Client: How does a binder grip a largely helical surface where greasy side chains sit among charged ones, when covering a charge costs it its water? My target is the Pantoea addiction module antidote protein of the HigA family, possibly just one domain of it.

The target sequence is: MAEKLHPHPGLILKCRLRDRHISVLDFGTIIKYCDSTIIEVIEMKRAIPFDLCERLAWYFKDDASFWLKLQINYDLSIVAFETSYPSRHKTDLMTIPLPDRFG

The starting nanobody, numbered sequentially rather than by an antibody scheme, is: QVQLQESGGGLVQAGGSLRLSCAASGQTSSINYMGWFRQAPGKEREFVALIVWSQGDTYYADSVQGRFTISRDNAETTVYLQMNSLKPEDTAVYYCAAIIRSPENPIPPTAYWGQGTQVTVSS

Here is the predicted structure of the unmutated complex.
Amino acid sequence: MAEKLHPHPGLILKCRLRDRHISVLDFGTIIKYCDSTIIEVIEMKRAIPFDLCERLAWYFKDDASFWLKLQINYDLSIVAFETSYPSRHKTDLMTIPLPDRFG
Amino acid sequence: QVQLQESGGGLVQAGGSLRLSCAASGQTSSINYMGWFRQAPGKEREFVALIVWSQGDTYYADSVQGRFTISRDNAETTVYLQMNSLKPEDTAVYYCAAIIRSPENPIPPTAYWGQGTQVTVSS
């Protein structure tokens, strides 16, 4: 089955922190943001808040719209997947591997 | 809990224009996004355009960027899709969507769909 889901922005953030060898606690201190919220986003238990998108854009030298678009693309892929596979449980989708284009 | 009513589809020649409308009713205060998807015969439903309801930001699929414009009327909870420079490849059933995401656990989002309106672009 071809993967049609976009990764949650938390997965992208997790990979970026791992690649830079930064713990979530240290990262929260660096960007002055609540580490429990960062953890919830990384664990895909909540949508990425807009103010976190701004902090990430500042730190990674991105645009805040990059992170917001990741969240929107994830939400849209869930909705599109549901219309294609209505009997599938949405929670099973959270374990699907990161697509190569988001690497 | 949300009902969507689409209108404005039809037959148009390539290069022409159409304007789609979608009015939402019911529990509309919880809508996060409104937008349009389309489904051609034998293909999966694909994203076309979306507006973030609280902020007004708009997003488009690459295939329609620059040709289609999504807009809204907050008073009526209505979204519009102005489709210009239409191509035969735009032929599809167009579905309005209202997407609700739980602030406590946004996974998965919930979508409400209209019944669809046919757009046919002849060459």
């Amino acid at each position: 089955m071809a993967e049609k889901l976009h990764p949650h922005p938390g997965l992208i953030l997790k990979c970026r922190l791992r690649d830079r060898h930064i713990s979530v606690l240290d990262f929260g201190t660096i960007i002055k943001y609540c580490d429990s919220t960062i953890i919830e986003v990384i664990e895909m238990k909540r949508a990425i808040p807009f103010d976190l998108c701004e902090r990430l854009a500042w730190y990674f030298k991105d645009d805040a719209s990059f992170w917001l678009k990741l969240q929107i693309n994830y939400d849209l892929s869930i909705v599109a997947f549901e219309t294609s596979y209505p009997s599938r449980h949405k929670t099973d989708l959270m374990t699907i591997p990161l697509p190569d284009r988001f690497g | 809990q949300v009902q969507l009513q689409e209108s404005g589809g039809g037959l148009v020649q390539a290069g022409g224009s159409l304007r789609l409308s979608c009015a939402a009713s019911g529990q509309t205060s919880s809508i996060n996004y409104m937008g349009w998807f389309r489904q051609a015969p034998g293909k999966e439903r694909e994203f076309v355009a979306l507006i973030v309801w609280s902020q007004g930001d708009t997003y488009y699929a690459d295939s329609v960027q620059g040709r289609f414009t999504i807009s809204r009327d907050n008073a009526e909870t209505t979204v519009y899709l102005q489709m210009n420079s239409l191509k035969p490849e735009d032929t599809a059933v167009y579905y309005c969507a209202a997407i609700i995401r739980s602030p406590e656990n946004p996974i998965p989002p919930t979508a409400y769909w209209g019944q669809g309106t046919q757009v046919t672009v002849s060459s």

Consultant: In general, it needs to cover exposed hydrocarbon while giving buried charges a partner. All structures and outcomes here come from computation, not from measurement.

Client: What does P108L in the binder's CDR3 do?

Consultant: It is predicted to strengthen binding. Proline only grazes target I78, whereas leucine rests against both I78 and M94. The longer hydrocarbon probably reaches a nonpolar patch that the compact ring cannot. Binder F37 loses contact with target L76, and binder E44 approaches the like-charged target E3, but this becomes the best design so far.

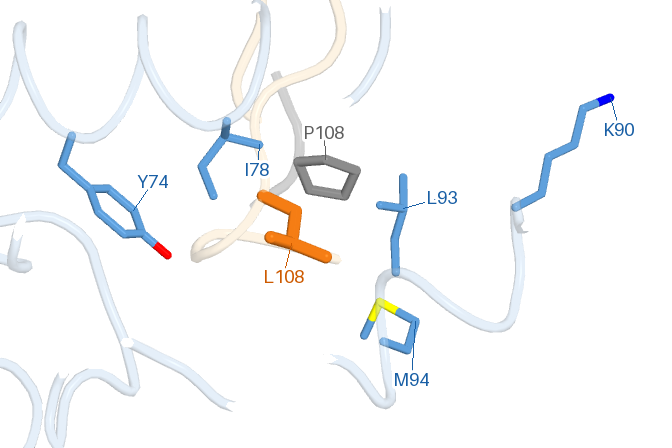
P108L near target Y74, I78, K90, L93 and M94, with the old side chain gray, the new one orange and target residues blue. Throughout, dashed lines are the polar contacts of just the one model drawn; a bond that most other predictions lack is treated as absent in the text.

Client: And R101H, P106M and L108M, all in CDR3?

Consultant: The combination is predicted to be neutral and is not kept. Histidine trades the arginine's salt bridge to target D75 for a hydrogen bond, and binder M106 stays at the fringe. Binder M108 adds target K90 and L93 to its contacts. Gains and losses may cancel, or each may matter little.

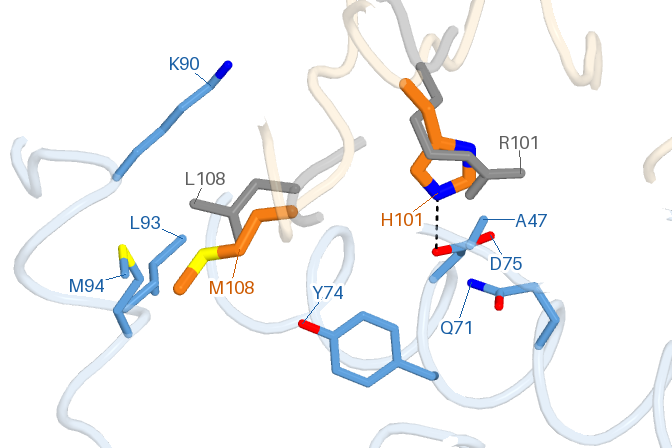
L108M and R101H near target A47, D75, K90, L93 and M94.

Client: What about D57I in CDR2, with S102R and I107A in CDR3?

Consultant: Computed binding goes up sharply, and all three are carried forward. Aspartate hardly reaches target L68, while isoleucine lies against L68 and F50, and binder V52 gains target I72. Replacing a charge beside nonpolar residues is a plausible reason, though it is not isolated. Binder R102, like the serine, has no lasting partner, and A107 keeps target K45 but gives up M44.

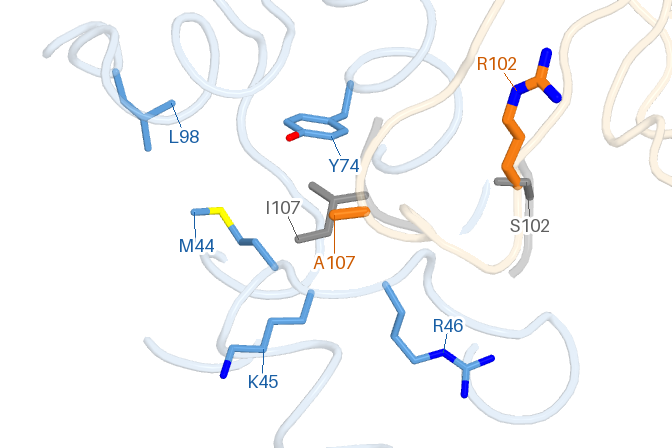
I107A and S102R with target M44, K45, R46 and Y74.

Client: How do Q55E in CDR2 and I100R and T110S in CDR3 fare?

Consultant: That variant ranks lower and is set aside. Binder residue 55 still meets target F50, and residue 100 remains without a stable contact. Serine hydrogen-bonds to target E82, where threonine bonds to K90. The binder also shifts, and its R101 loses target A47 and the salt bridge to D75, which may outweigh the new bonds.

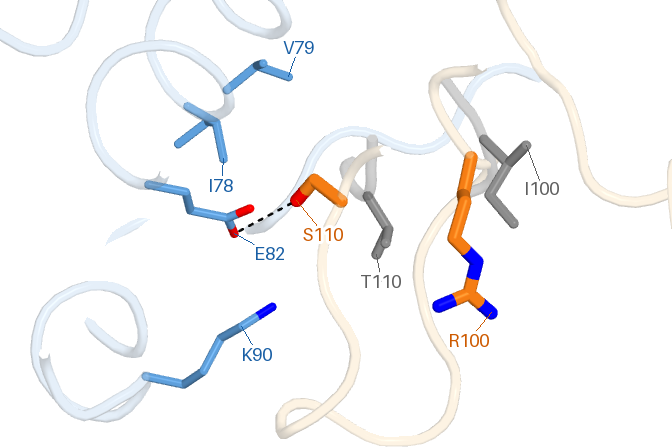
T110S and I100R with target I78, V79, E82 and K90.

Client: What happens with Y33G in CDR1?

Consultant: It is predicted to weaken binding greatly, so tyrosine stays. Tyrosine lies against target I72 and D75 and hydrogen-bonds to the aspartate, serving a nonpolar and a charged neighbor at once. Glycine does neither job, which probably explains the drop. Binder I57 also loses target F50.

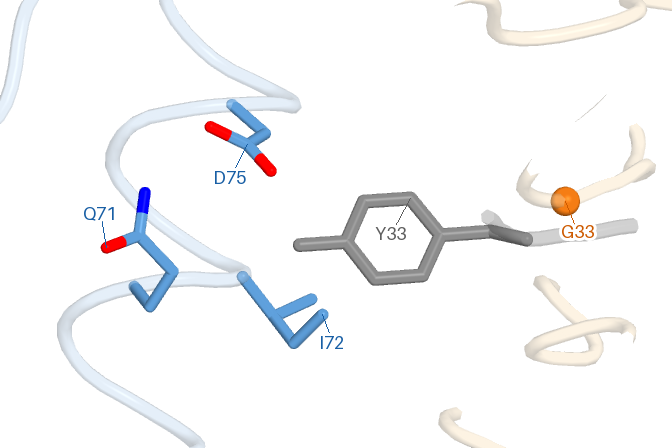
Y33G beside target Q71, I72 and D75.

Client: And Y59F in CDR2, with I99T and P109R in CDR3?

Consultant: This variant ranks far lower and is dropped. It cannot be placed reliably on the target, so only the old contacts offer clues. Binder Y59 lies along target K69, I72 and L76 and hydrogen-bonds to N73, I99 meets target V79, and P109 sits against target D75 and I78. Removing the hydroxyl, making a greasy contact polar or crowding in an arginine could each be responsible.

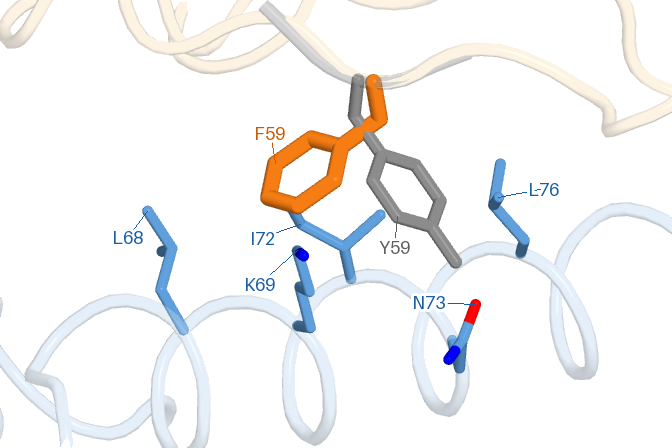
Y59F, with the variant laid onto the earlier design's pose, near target K69, I72, N73 and L76.

Client: What does Q55G do by itself?

Consultant: Computed binding goes down, and the substitution is not kept. Glutamine leans on target F50, a contact that glycine loses, and binder V52 comes away from target I72. Even a polar side chain has methylene groups, and these may usefully cover the aromatic ring.

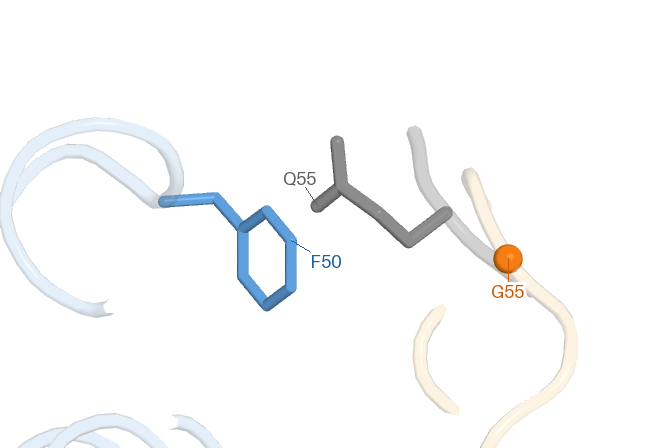
Q55G beside target F50.

Client: How about R101L with T110N?

Consultant: The pair is predicted to be deleterious and is left out. Leucine only brushes target A47 and D75 and cannot replace the salt bridge, while asparagine loses the threonine's hydrogen bond to target K90. Binder L108 also slips off target I78. The missing polar partners are a likely cause, though their shares cannot be separated.

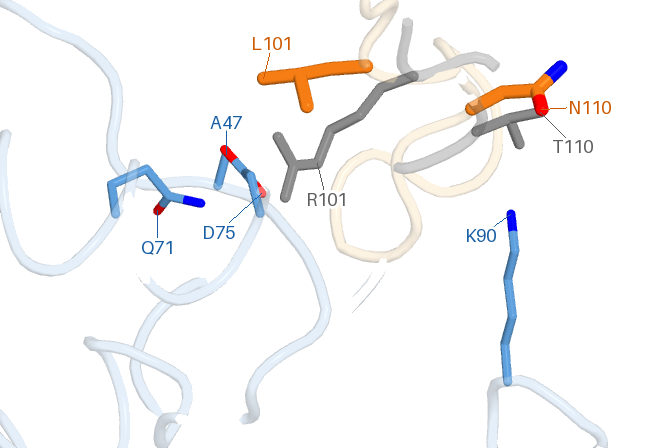
R101L and T110N near target A47, Q71, D75 and K90.

Client: And E104D in CDR3?

Consultant: Computed binding is essentially unchanged, so glutamate stays. Neither residue has a persistent contact with the target, and shortening the side chain while keeping its charge presumably alters little.

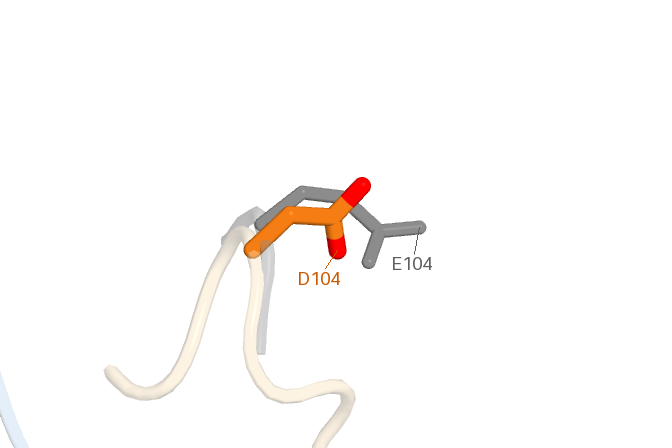
E104D, with no target residue close enough to be drawn.

Client: What comes of Y33M with I99Y?

Consultant: They are predicted to be strongly deleterious, and neither is kept. No trustworthy arrangement of the complex emerges, so the new contacts are unknown. Methionine lacks the hydroxyl that suits target D75, and tyrosine may be too bulky where isoleucine meets target V79, but both ideas are conjecture.

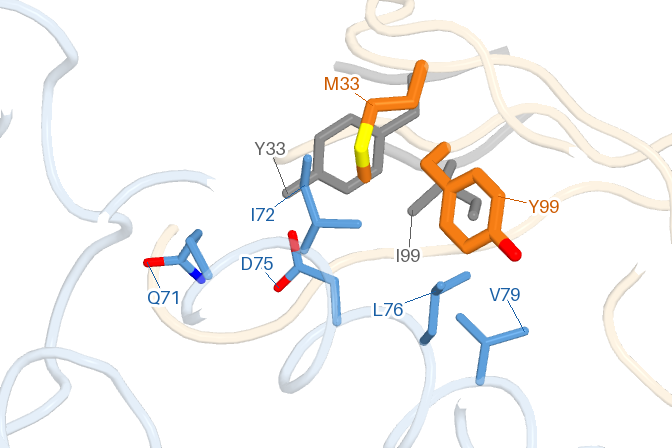
Y33M and I99Y with target I72, D75, L76 and V79.

Client: And Y33K alone?

Consultant: It is predicted to weaken binding, so tyrosine again stays. Lysine keeps contact with target I72 and forms a salt bridge to D75, which may be why it costs less than glycine. However, binder I99 and W113 lose target V79, even as P109 gains it. The rigid ring may seat the surrounding interface better than a flexible chain does.

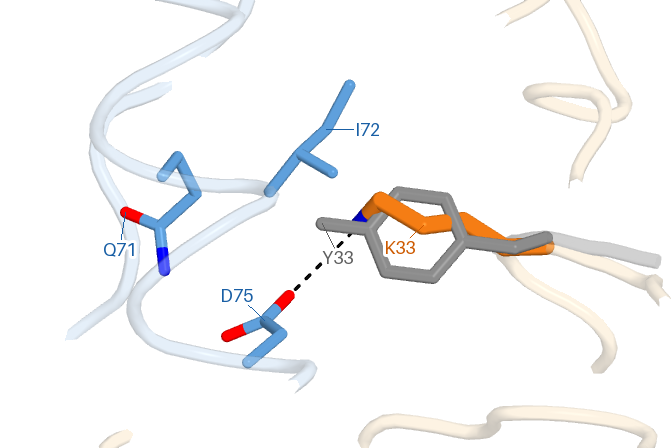
Y33K beside target Q71, I72 and D75.

Client: What about Q55E and I100R, leaving binder T110 as it is?

Consultant: This variant ranks higher and becomes the best design so far. Glutamate still rests on target F50, and binder R100 has no stable partner, so their own contacts do not explain the gain. Elsewhere, binder R102 forms a salt bridge to target E82 and P109 gains target V79, although V52 loses target I72 and L108 loses target M94. The effect may be indirect. The earlier variant carrying this pair differs only by T110S, which marks that serine as unfavorable in this setting.

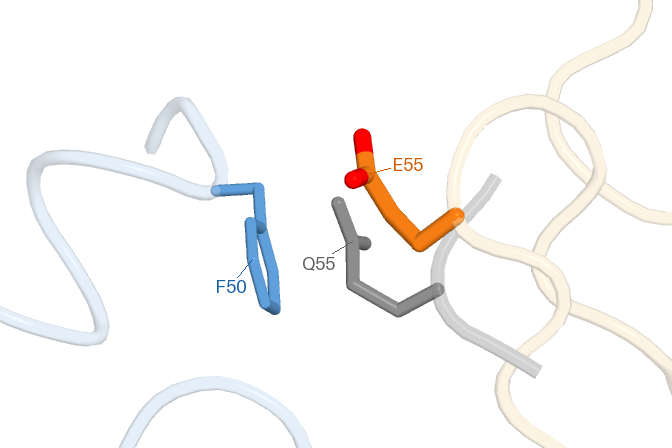
Q55E beside target F50.

Client: How do E104L, P109H and A111Y in CDR3 compare with that?

Consultant: Computed binding goes down, and none is retained. Binder residue 104 remains out of contact. Binder H109 and Y111 both hydrogen-bond to target D75 but abandon V79, which proline and alanine cover. The binder moves, and its Y33 leaves target I72 and D75 for F50. The larger side chains seem to win their bonds by displacing an existing partner.

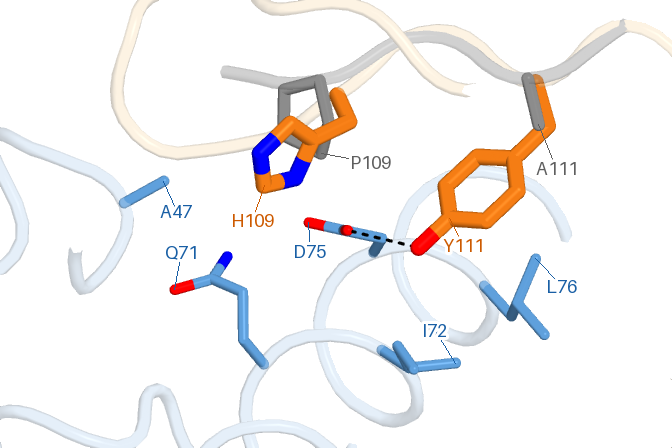
P109H and A111Y, with the old binder laid onto the new pose, near target Q71, I72, D75 and L76.

Client: And Y59L with P109V?

Consultant: That variant ranks lower and is not adopted. Leucine preserves contact with target K69 and I72 but cannot hydrogen-bond to N73. Valine holds target D75 and I78 but loses V79. Either loss could matter, and a new backbone hydrogen bond between binder P106 and target A47 apparently does not compensate.

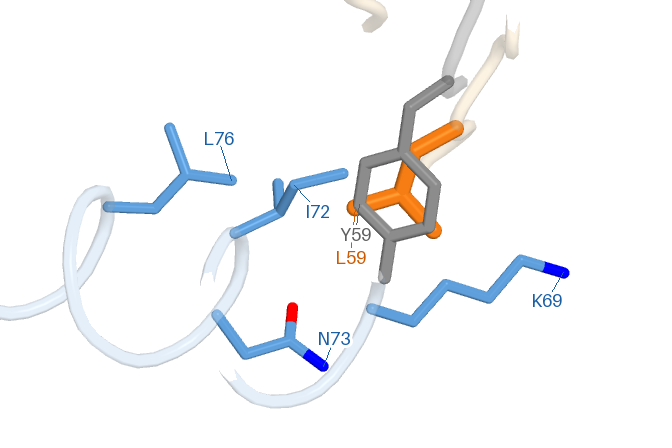
Y59L near target K69, I72, N73 and L76.

Client: What does L50E in CDR2 do?

Consultant: Computed binding falls steeply, so leucine remains. It spans target I72 and L76, nonpolar neighbors one helical turn apart, whereas glutamate keeps only I72. Placing a carboxylate against hydrocarbon probably strips its water without offering a partner. Binder F37 also loses target V79, and binder E44 loses a hydrogen bond to target S84.

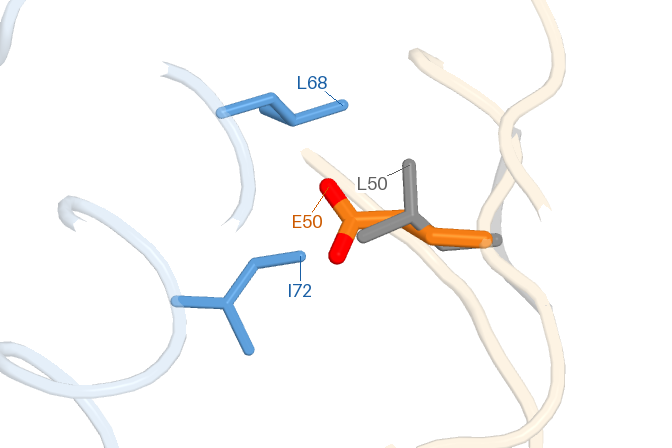
L50E, with the old binder laid onto the new pose, beside target L68 and I72.

Client: And E55D, R102L and L108I together?

Consultant: They are predicted to weaken binding markedly and are not kept. The shorter aspartate scarcely reaches target F50, leucine forfeits the salt bridge to target E82, and isoleucine meets target K90 and M94 instead of I78. Reach, charge and branching all change at once, so no single substitution can be blamed.

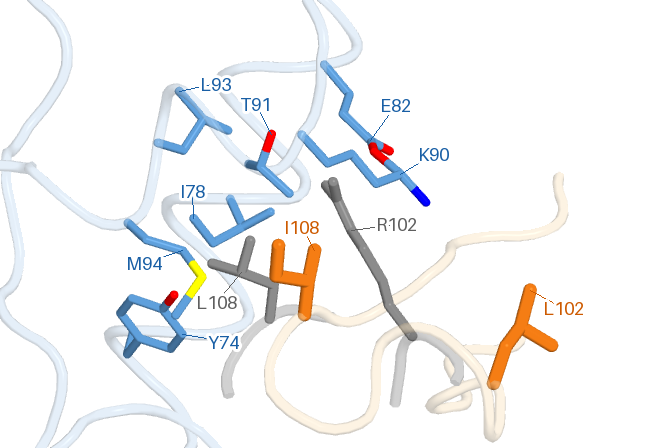
L108I and R102L near target I78, E82, K90 and M94.

Client: Which design is best overall?

Consultant: The one carrying Q55E, D57I, I100R, S102R, I107A and P108L. It ranks far higher than the start, and its interface is predicted with confidence.

Its sequence is: QVQLQESGGGLVQAGGSLRLSCAASGQTSSINYMGWFRQAPGKEREFVALIVWSEGITYYADSVQGRFTISRDNAETTVYLQMNSLKPEDTAVYYCAAIRRRPENPALPTAYWGQGTQVTVSS

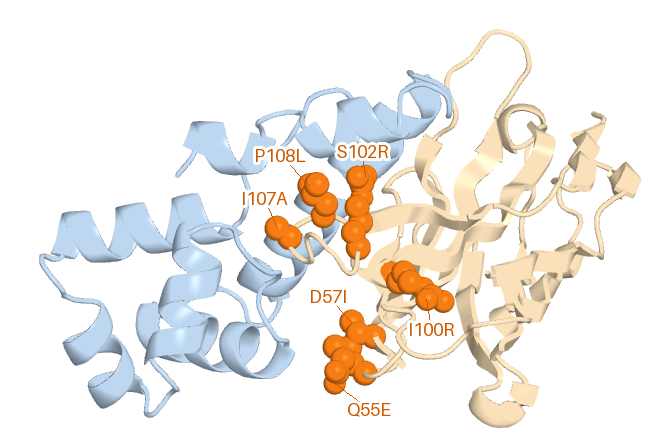
The whole final complex, with the target pale blue, the binder pale orange and side chains that differ from the start as orange spheres.

Client: So what does this target want from a binder?

Consultant: The predictions favor nonpolar cover along the target helix bearing L68, I72, L76, I78 and V79. Binder L50, I57, L108 and P109 supply it, along with framework F37, F47 and W113. They also favor a side chain at binder position 55 long enough to reach target F50.

Around that cover, they favor specific polar partners: binder Y33 and R101 for target D75, Y59 for target N73 and R102 for target E82, with threonine rather than serine at binder position 110. The evidence is most direct for binder positions 33, 50, 55, 108 and 110, while the rest relies on grouped substitutions or modelled contacts alone.

They disfavor an acid at binder position 50, glycine at 33 or 55 and, less certainly, bulky replacements at 109 and 111. A new hydrogen bond or salt bridge is not expected to help if it pulls existing contacts off the helix.